# Reading a nanobody interface, one mutation at a time

Our target was a protein from Ignavibacteriales that contains a secretion system C-terminal sorting domain, and the sequence here may be just one domain of it. Our binder was a nanobody of 112 residues, numbered sequentially along the chain, as was the target.

Here is the target: MYAVLDQENAITEIHEDNNKGYNILGVSPVLGLEDAANILPEDYALYQSYPNPFNPSTTIKYSIPNSDIVNIKVFDILGREVAVLLNEYKPAGTYNIEFNASRFASGVYFYQLHSGNFVETKKMVLLK

And here is the starting nanobody: EVQLVESGGGLVQAGGSLRLSCVASGITFSELPNAWYRQPPGNERDWVATIYDTDPLDADSVKGRFTVSRDNAKNTLYLQMNSLEPEDTATYYCWDLLRAIWGQGTLVTVSS

A model of the two together, with the target as the first chain:
């Protein structure tokens, strides 16, 4: 979003509540309030991580249509939880989160999105 | 509405065999991991065996004695347990990774 020469909003929004205010306000250095609102998802989605295969980092994209707690976990091929990438409140929107697997062995992993009643799991392959 | 139901547990003599079943309803099993875990009395839940795609894996503690399998036509996960020992006494749980759900468990008691 392009902001006009009115700096009080940009500066004020940085002071104490800048990150949360930014998400709620939908203003960014590049995108404005209208752009953020226009991209609000209508459905939950968990996208294939990219790159895949990956070494050692990959990006997981997801969408939530309702503000709620978002949980993202990583599991190994035995079905054991090996990492929690996110467990916090998120406003409705589309997000990216990085998984850095530098401490993990090469192999198949699963990542799972849980928010509200929505649960979805996808596969990713670490090739070191 | 989505659930896993284990059955086939019971009392068995050491050296005996049991086959546990886990029937899924509300979903079909996929290529993602399905697993058996067990919780011995007074202990934490431990991994026993997993089938991923068509490849079974088992824990060292049950090495070669337990076999996990899946029957897609019956939507059922199995655990064949042979050469049972008293240390195998536990509640056995079915796990489905796709939906992040556990079954209610079936108790296996192995007596000397």
């Amino acid at each position: 979003m392009y902001a006009v020469l009115d700096q009080e909003n940009a500066i004020t929004e940085i002071h104490e509540d800048n990150n949360k205010g930014y998400n709620i306000l939908g203003v960014s250095p590049v995108l404005g309030l209208e752009d953020a609102a226009n991209i609000l998802p209508e459905d939950y989605a968990l996208y294939q991580s990219y790159p895949n295969p990956f070494n050692p980092s990959t990006t997981i994209k997801y969408s939530i249509p309702n503000s709620d707690i978002v949980n993202i976990k990583v599991f190994d091929i035995l079905g054991r939880e090996v990492a929690v990438l996110l467990n916090e409140y998120k406003p409705a929107g589309t997000y990216n989160i990085e998984f850095n697997a530098s401490r993990f062995a090469s192999g198949v992993y699963f990542y799972q999105l849980h928010s509200g009643n929505f649960v979805e799991t996808k596969k990713m392959v670490l090739l070191k | 509405e989505v659930q896993l139901v284990e059955s086939g547990g019971g009392l068995v003599q050491a050296g005996g065999s049991l086959r546990l079943s886990c029937v899924a309803s509300g979903i079909t099993f996929s290529e993602l991991p399905n697993a058996w875990y067990r919780q011995p009395p007074g202990n934490e839940r431990d991994w026993v065996a997993t089938i991923y795609d068509t490849d079974p894996l088992d824990a060292d503690s049950v090495k070669g004695r337990f076999t996990v399998s899946r029957d897609n036509a019956k939507n059922t996960l199995y655990l064949q347990m042979n050469s049972l020992e008293p240390e195998d006494t536990a509640t056995y749980y079915c796990w489905d990774l796709l939906r992040a759900i556990w079954g209610q468990g079936t108790l296996v008691t192995v007596s000397s």

The site had two parts. The target's strands supplied hydrophobic Phe75, Val108, Phe110 and Val119, along with polar Gln112, Thr121 and Lys123. Beside them ran a loop made of Asp76, Ile77, Leu78, Gly79 and Arg80. The nanobody met this surface with all three of its binding loops, the CDRs, and part of its framework.

Every structure and outcome you will meet was computed, and none was measured in an assay. A script chose the mutations, making each on the best design so far, which I'll call the running best.

## 1. R99H

Let's begin in the nanobody's CDR3, where R99H replaced an arginine that only grazed the target's Val119. With this mutation in place, the binder was predicted to outbind the starting design by a wide margin, and it became the running best.

His99 also just grazed Val119, but contacts shifted elsewhere. The binder's Tyr37 gained a hydrogen bond to the backbone of target Gly79, its Trp47 met Arg80 and its Trp95 met Phe75, while its Leu32 left Thr121. Perhaps a compact, mostly uncharged side chain let the nanobody settle differently, though its own contact didn't explain the gain.

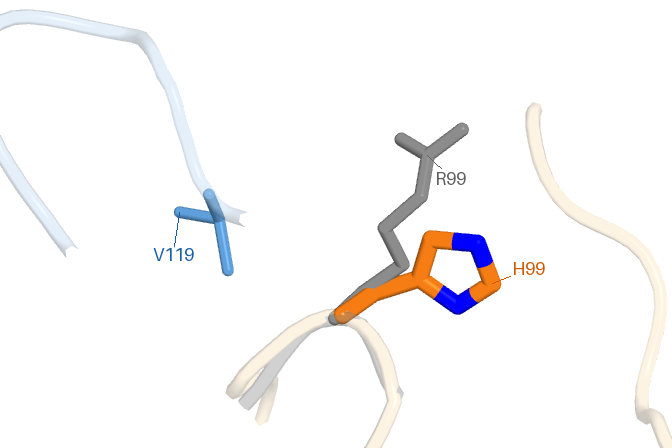
R99H beside target Val119, with the old side chain in gray, the new one in orange and the target's residues in blue. Here and below, any dashes link polar atoms that lie close in one sampled model; the description keeps to bonds found in a majority of the models.

## 2. P33A

Over in CDR1, P33A removed a proline that rested against the target's Ile77 and Phe110. Predicted affinity afterward stood far below that of the running best.

The variant could not be placed on the target with confidence, so we had no new contacts to read. Proline both restrains the backbone and offers a small hydrophobic ring, and alanine may have fallen short on either count.

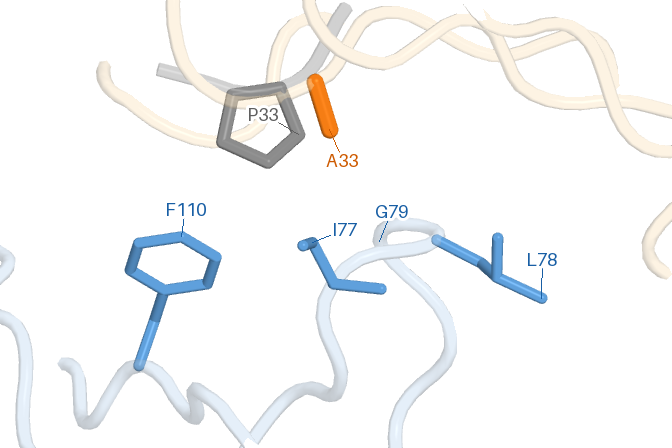
P33A with target Ile77, Leu78, Gly79 and Phe110.

## 3. A100S

The A100S variant was built from the running best, adding a hydroxyl to a CDR3 alanine that brushed the target's Gln112 and Val119. By prediction, it was neither appreciably stronger nor weaker, and Ala100 stayed.

Ser100 formed a hydrogen bond to Gln112, while the binder's Tyr37 lost its bond to Gly79. The two may have cancelled, and a surface hydrogen bond often earns little anyway, because water already satisfies both partners.

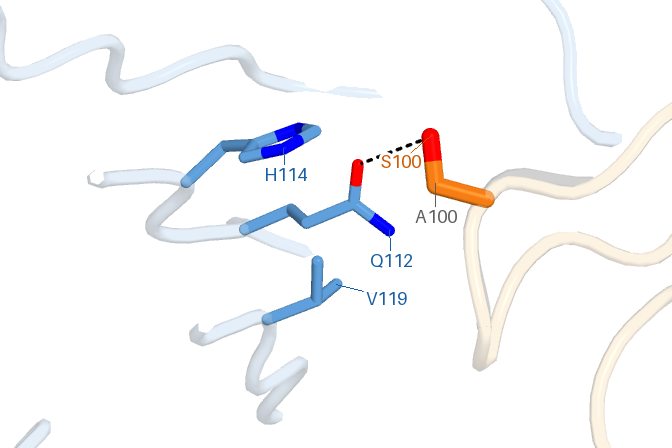
A100S with target Gln112, His114 and Val119.

## 4. L97T

Next came L97T, also in CDR3. The leucine lay against the target's Phe75 and Phe110, and its backbone hydrogen-bonded to Gln112. With threonine in place, the binder was predicted to underperform the running best badly.

No reliable binding geometry emerged. Threonine is shorter and partly polar, so it probably made a poor substitute against those aromatic rings.

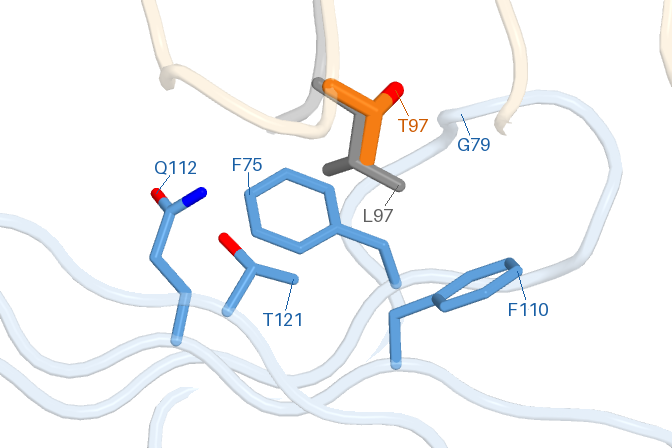
L97T with target Phe75, Gly79, Phe110, Gln112 and Thr121.

## 5. P33G

P33G took us back to the CDR1 proline and its contacts with target Ile77 and Phe110. Computed affinity stood far below that of the running best.

Again, the model found no convincing way to seat the binder. Glycine has no side chain to pack and gives the backbone the most freedom, so it likely surrendered both of proline's contributions.

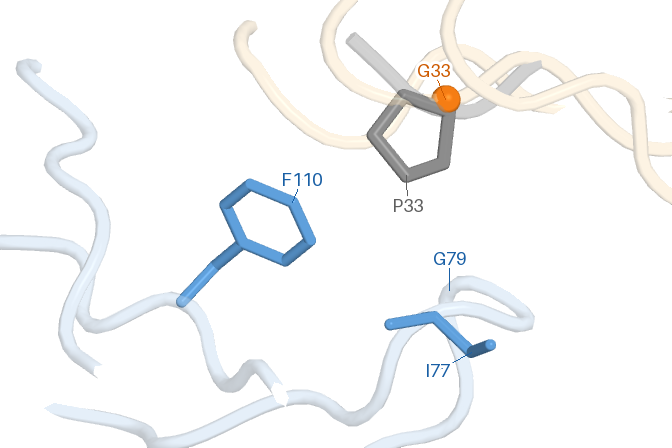
P33G, laid onto the earlier design's pose, with target Ile77, Gly79 and Phe110.

## 6. T50H

Now to CDR2. The T50H variant changed a threonine that both packed against the target's Leu78 and hydrogen-bonded to its backbone. It was predicted to be much the weaker binder, and the running best was unchanged.

Its position on the target was uncertain. Histidine can form hydrogen bonds too, but its larger ring presumably could not do so in the space that suited threonine.

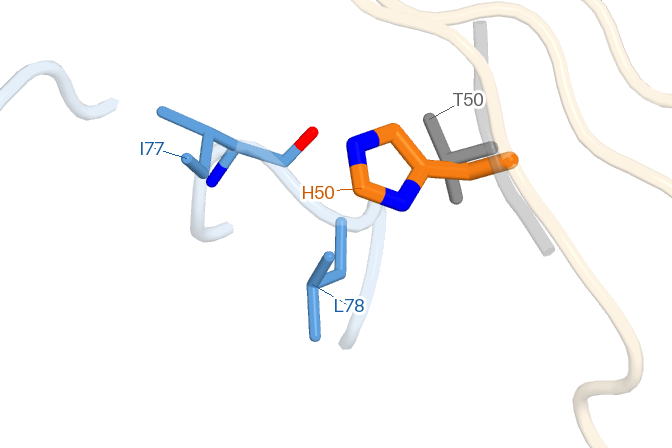
T50H with target Ile77 and Leu78.

## 7. Y52F

Y52F removed just the hydroxyl from a CDR2 tyrosine that lay against the target's Ile77, Val108 and Phe110. With it in place, the binder appeared in the prediction to underperform the running best.

Phe52 kept Val108 and Phe110 but lost Ile77. The hydroxyl had shown no hydrogen bond to the target, so it may instead have added reach or helped position the ring.

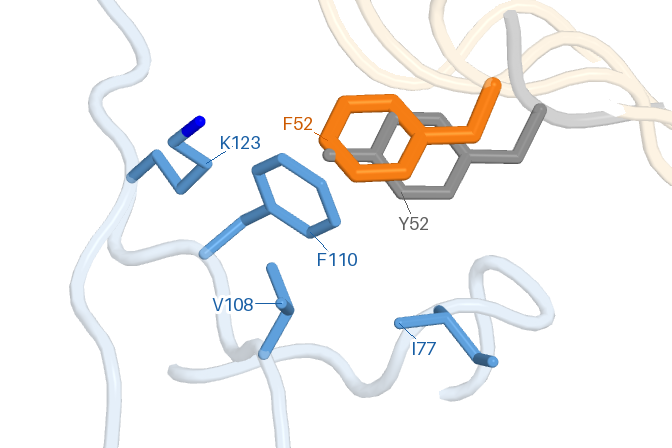
Y52F with target Ile77, Val108, Phe110 and Lys123.

## 8. T50F

T50F put an aromatic ring in place of the CDR2 threonine that held the target's Leu78 by packing and a backbone hydrogen bond. Expected affinity stood far below that of the running best.

There was no trustworthy complex to inspect. You might think phenylalanine would suit a leucine neighbor, but a polar ring and a nonpolar one had now fared alike here, which suggested a shortage of room.

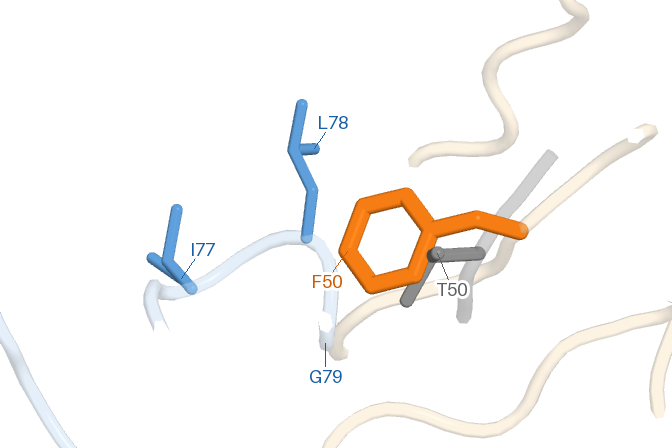
T50F with target Ile77, Leu78 and Gly79.

## 9. H99E

The H99E variant brought a negative charge to CDR3, where histidine had made only glancing contact with the target's Val119. It was computed to bind far more weakly than the running best.

Glu99 touched Val119 just as lightly, so the contacts offered no explanation. Since arginine had also trailed histidine, charge of either sign may have been unwelcome here.

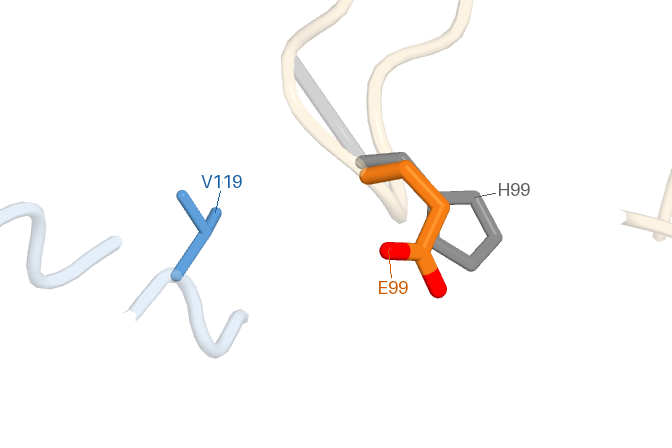
H99E beside target Val119.

## 10. W95Y

W95Y exchanged one aromatic residue for another in CDR3. The tryptophan packed against the target's Phe75 and Gly79 and hydrogen-bonded to the Gly79 backbone. With tyrosine in place, the binder was predicted to fall well short of the running best.

Tyr95 merely skimmed Phe75, Gly79 and Gln112, and the hydrogen bond was gone. Its rigid ring and polar tip may have been unable to settle closely against this surface.

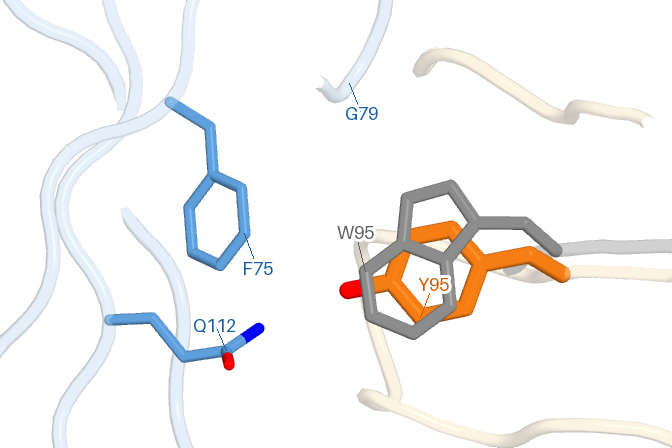
W95Y with target Phe75, Gly79 and Gln112.

## 11. P33I

With P33I, a larger hydrophobic side chain replaced the CDR1 proline that sat on target Ile77 and Phe110. Modelled affinity stood far below that of the running best.

Yet Ile33 kept those contacts and added Gly79. So hydrophobic contact alone was apparently not enough, and proline's particular shape or its hold on the loop seemed the likelier requirement.

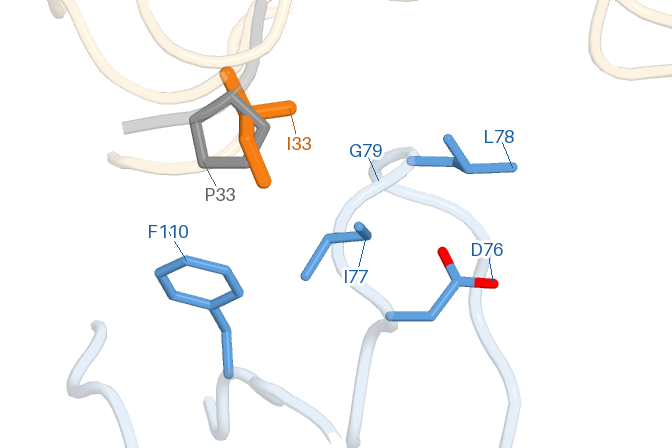
P33I with target Asp76, Ile77, Leu78, Gly79 and Phe110.

## 12. H99D

The H99D variant placed a short acidic side chain where CDR3's histidine skimmed the target's Val119. It was predicted to be the weaker binder, so His99 remained.

Asp99 skimmed Val119 too. Elsewhere, the binder's Leu32 regained target Thr121, and its Trp47 lost Arg80. The penalty was milder than glutamate's, but it fitted the idea that this position disfavored charge.

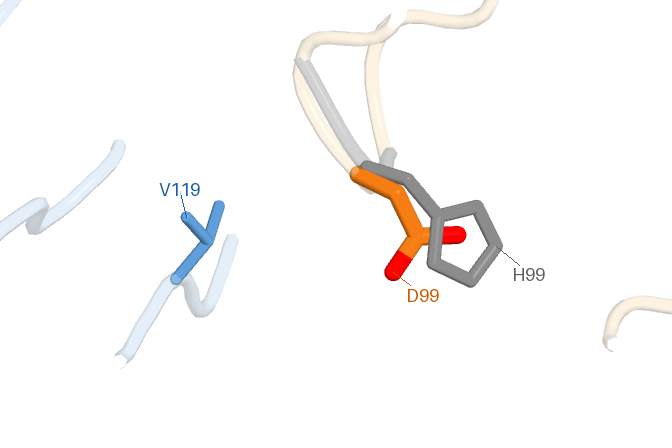
H99D beside target Val119.

## 13. L98A

L98A trimmed a CDR3 leucine whose contact with the target was a hydrogen bond from its backbone to Thr121. With alanine in place, the binder was predicted to outbind the running best, and we carried L98A forward alongside R99H.

Ala98 kept that bond, which needed no particular side chain. Meanwhile, the binder's Tyr37 lost its bond to Gly79, and its Trp95 came away from Phase75's ring. Those losses could hardly explain a gain, but shedding unused bulk may have eased the loop's fit.

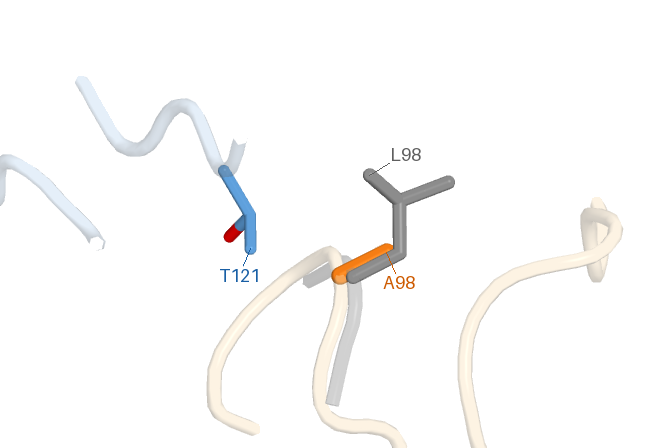
L98A beside target Thr121.

## 14. L97T

L97T was then tried with Ala98 next door. As before, the CDR3 leucine packed against target Phe75 and Phe110, with a backbone hydrogen bond to Gln112. Predicted affinity stood below that of the running best, though the gap was smaller this time.

Thr97 kept Phe75 and the Gln112 bond and picked up Gly79, while the binder's Trp95 returned to Phe75. But Thr97 did not reach Phe110, which suggested that leucine's value lay in spanning both rings.

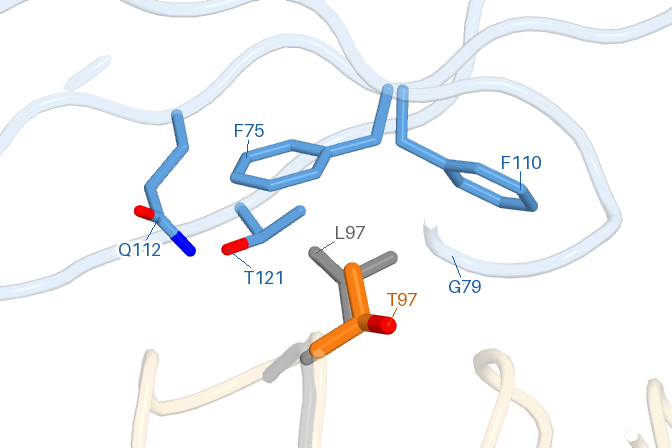
L97T with target Phe75, Gly79, Phe110, Gln112 and Thr121.

## 15. W95M

The W95M variant replaced the CDR3 tryptophan, which by now engaged the target through its hydrogen bond to the Gly79 backbone. It was predicted to be about as strong a binder as the running best, and Trp95 was retained.

Met95 packed against Gly79 without that bond, so the bond seemed dispensable here. A flexible, nonpolar chain may have adapted where tyrosine could not, although tyrosine had been tested before L98A.

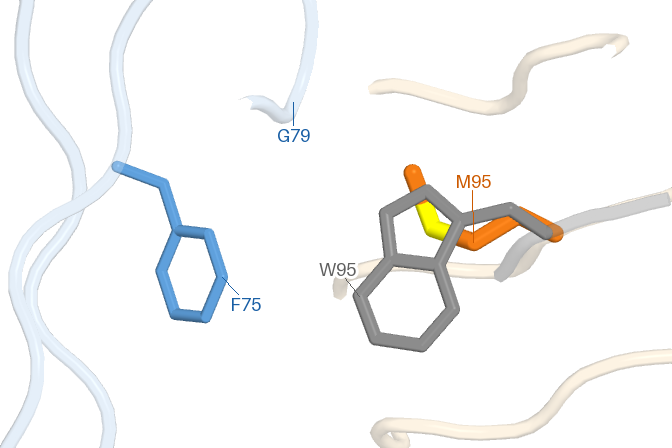
W95M with target Phe75 and Gly79.

## 16. L32R

In CDR1, L32R replaced a leucine that lay against the target's Phe110 and Thr121. With arginine in place, the binder was predicted to trail the running best by a long way.

No dependable pose was found. A long, charged side chain probably sat poorly on this largely nonpolar patch, where it would have had to give up surrounding water.

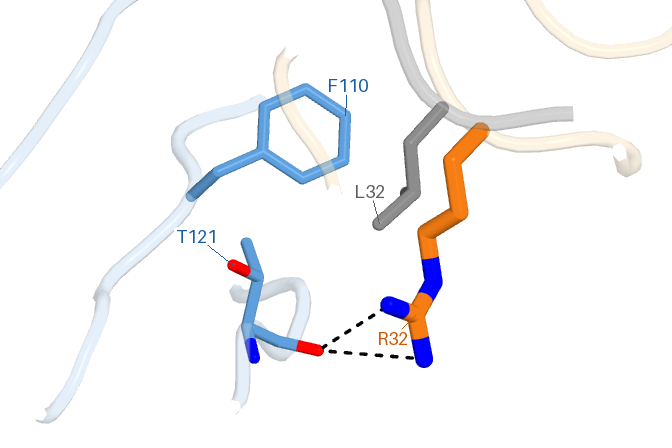
L32R with target Phe110 and Thr121.

## 17. L57Y

L57Y changed a CDR2 leucine that, in the running best, packed against the target's Leu78. Predicted affinity afterward stood above that of the running best, and the mutation was kept.

Tyr57 touched Ile77 as well as Leu78. Its broad ring likely covered these neighboring hydrophobic side chains more fully than leucine had.

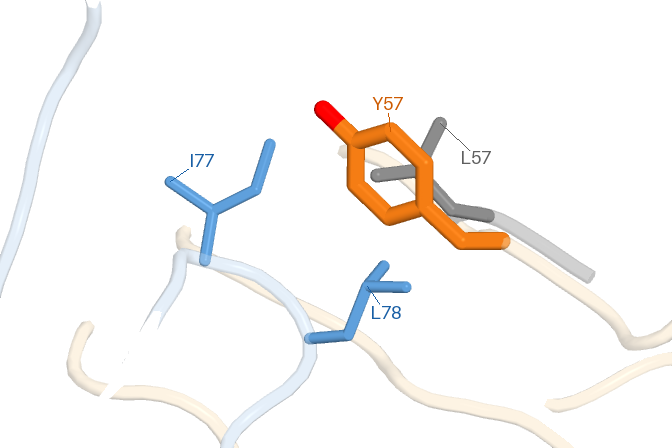
L57Y with target Ile77 and Leu78.

## Where we ended up

The best design overall carried R99H, L98A and L57Y. It was predicted to bind far better than the starting nanobody, and its interface was modelled with confidence.

Here is its sequence: EVQLVESGGGLVQAGGSLRLSCVASGITFSELPNAWYRQPPGNERDWVATIYDTDPYDADSVKGRFTVSRDNAKNTLYLQMNSLEPEDTATYYCWDLAHAIWGQGTLVTVSS

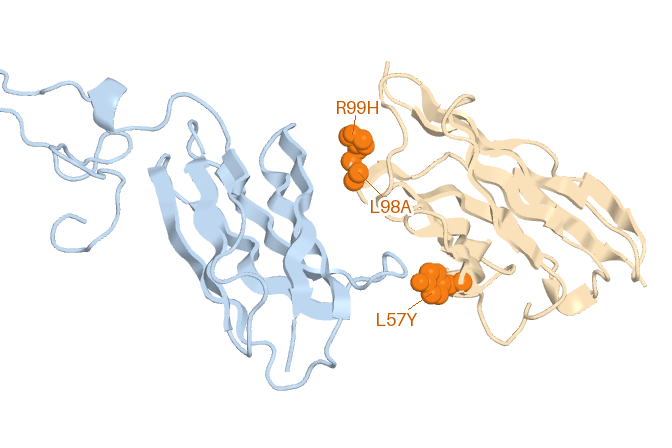
The whole final complex, with the target in pale blue, the binder in pale orange and the side chains changed from the start as orange spheres.

So what did this target want? The predictions favored close-fitting hydrophobic cover for its strands: the binder's Leu97 across Phe75 and Phe110, Leu32 against Phe110 and Thr121, and Pro33 and Tyr52 bridging Phe110 and Ile77. On the target's loop, they favored small, hydrogen-bonding Thr50 at Leu78 and broad Tyr57 over Ile77 and Leu78, with framework Trp47 also resting on Leu78. At binder position 95, tryptophan or methionine served against Gly79.

In CDR3, the backbone at positions 97 and 98 supplied hydrogen bonds to target Gln112 and Thr121. There the predictions favored a small alanine at 98 and histidine at 99, while serine at 100 brought no clear benefit.

And they argued against charge at binder position 99, arginine at 32, bulky rings at 50, phenylalanine at 52, tyrosine at 95, threonine at 97 and every replacement tried for Pro33.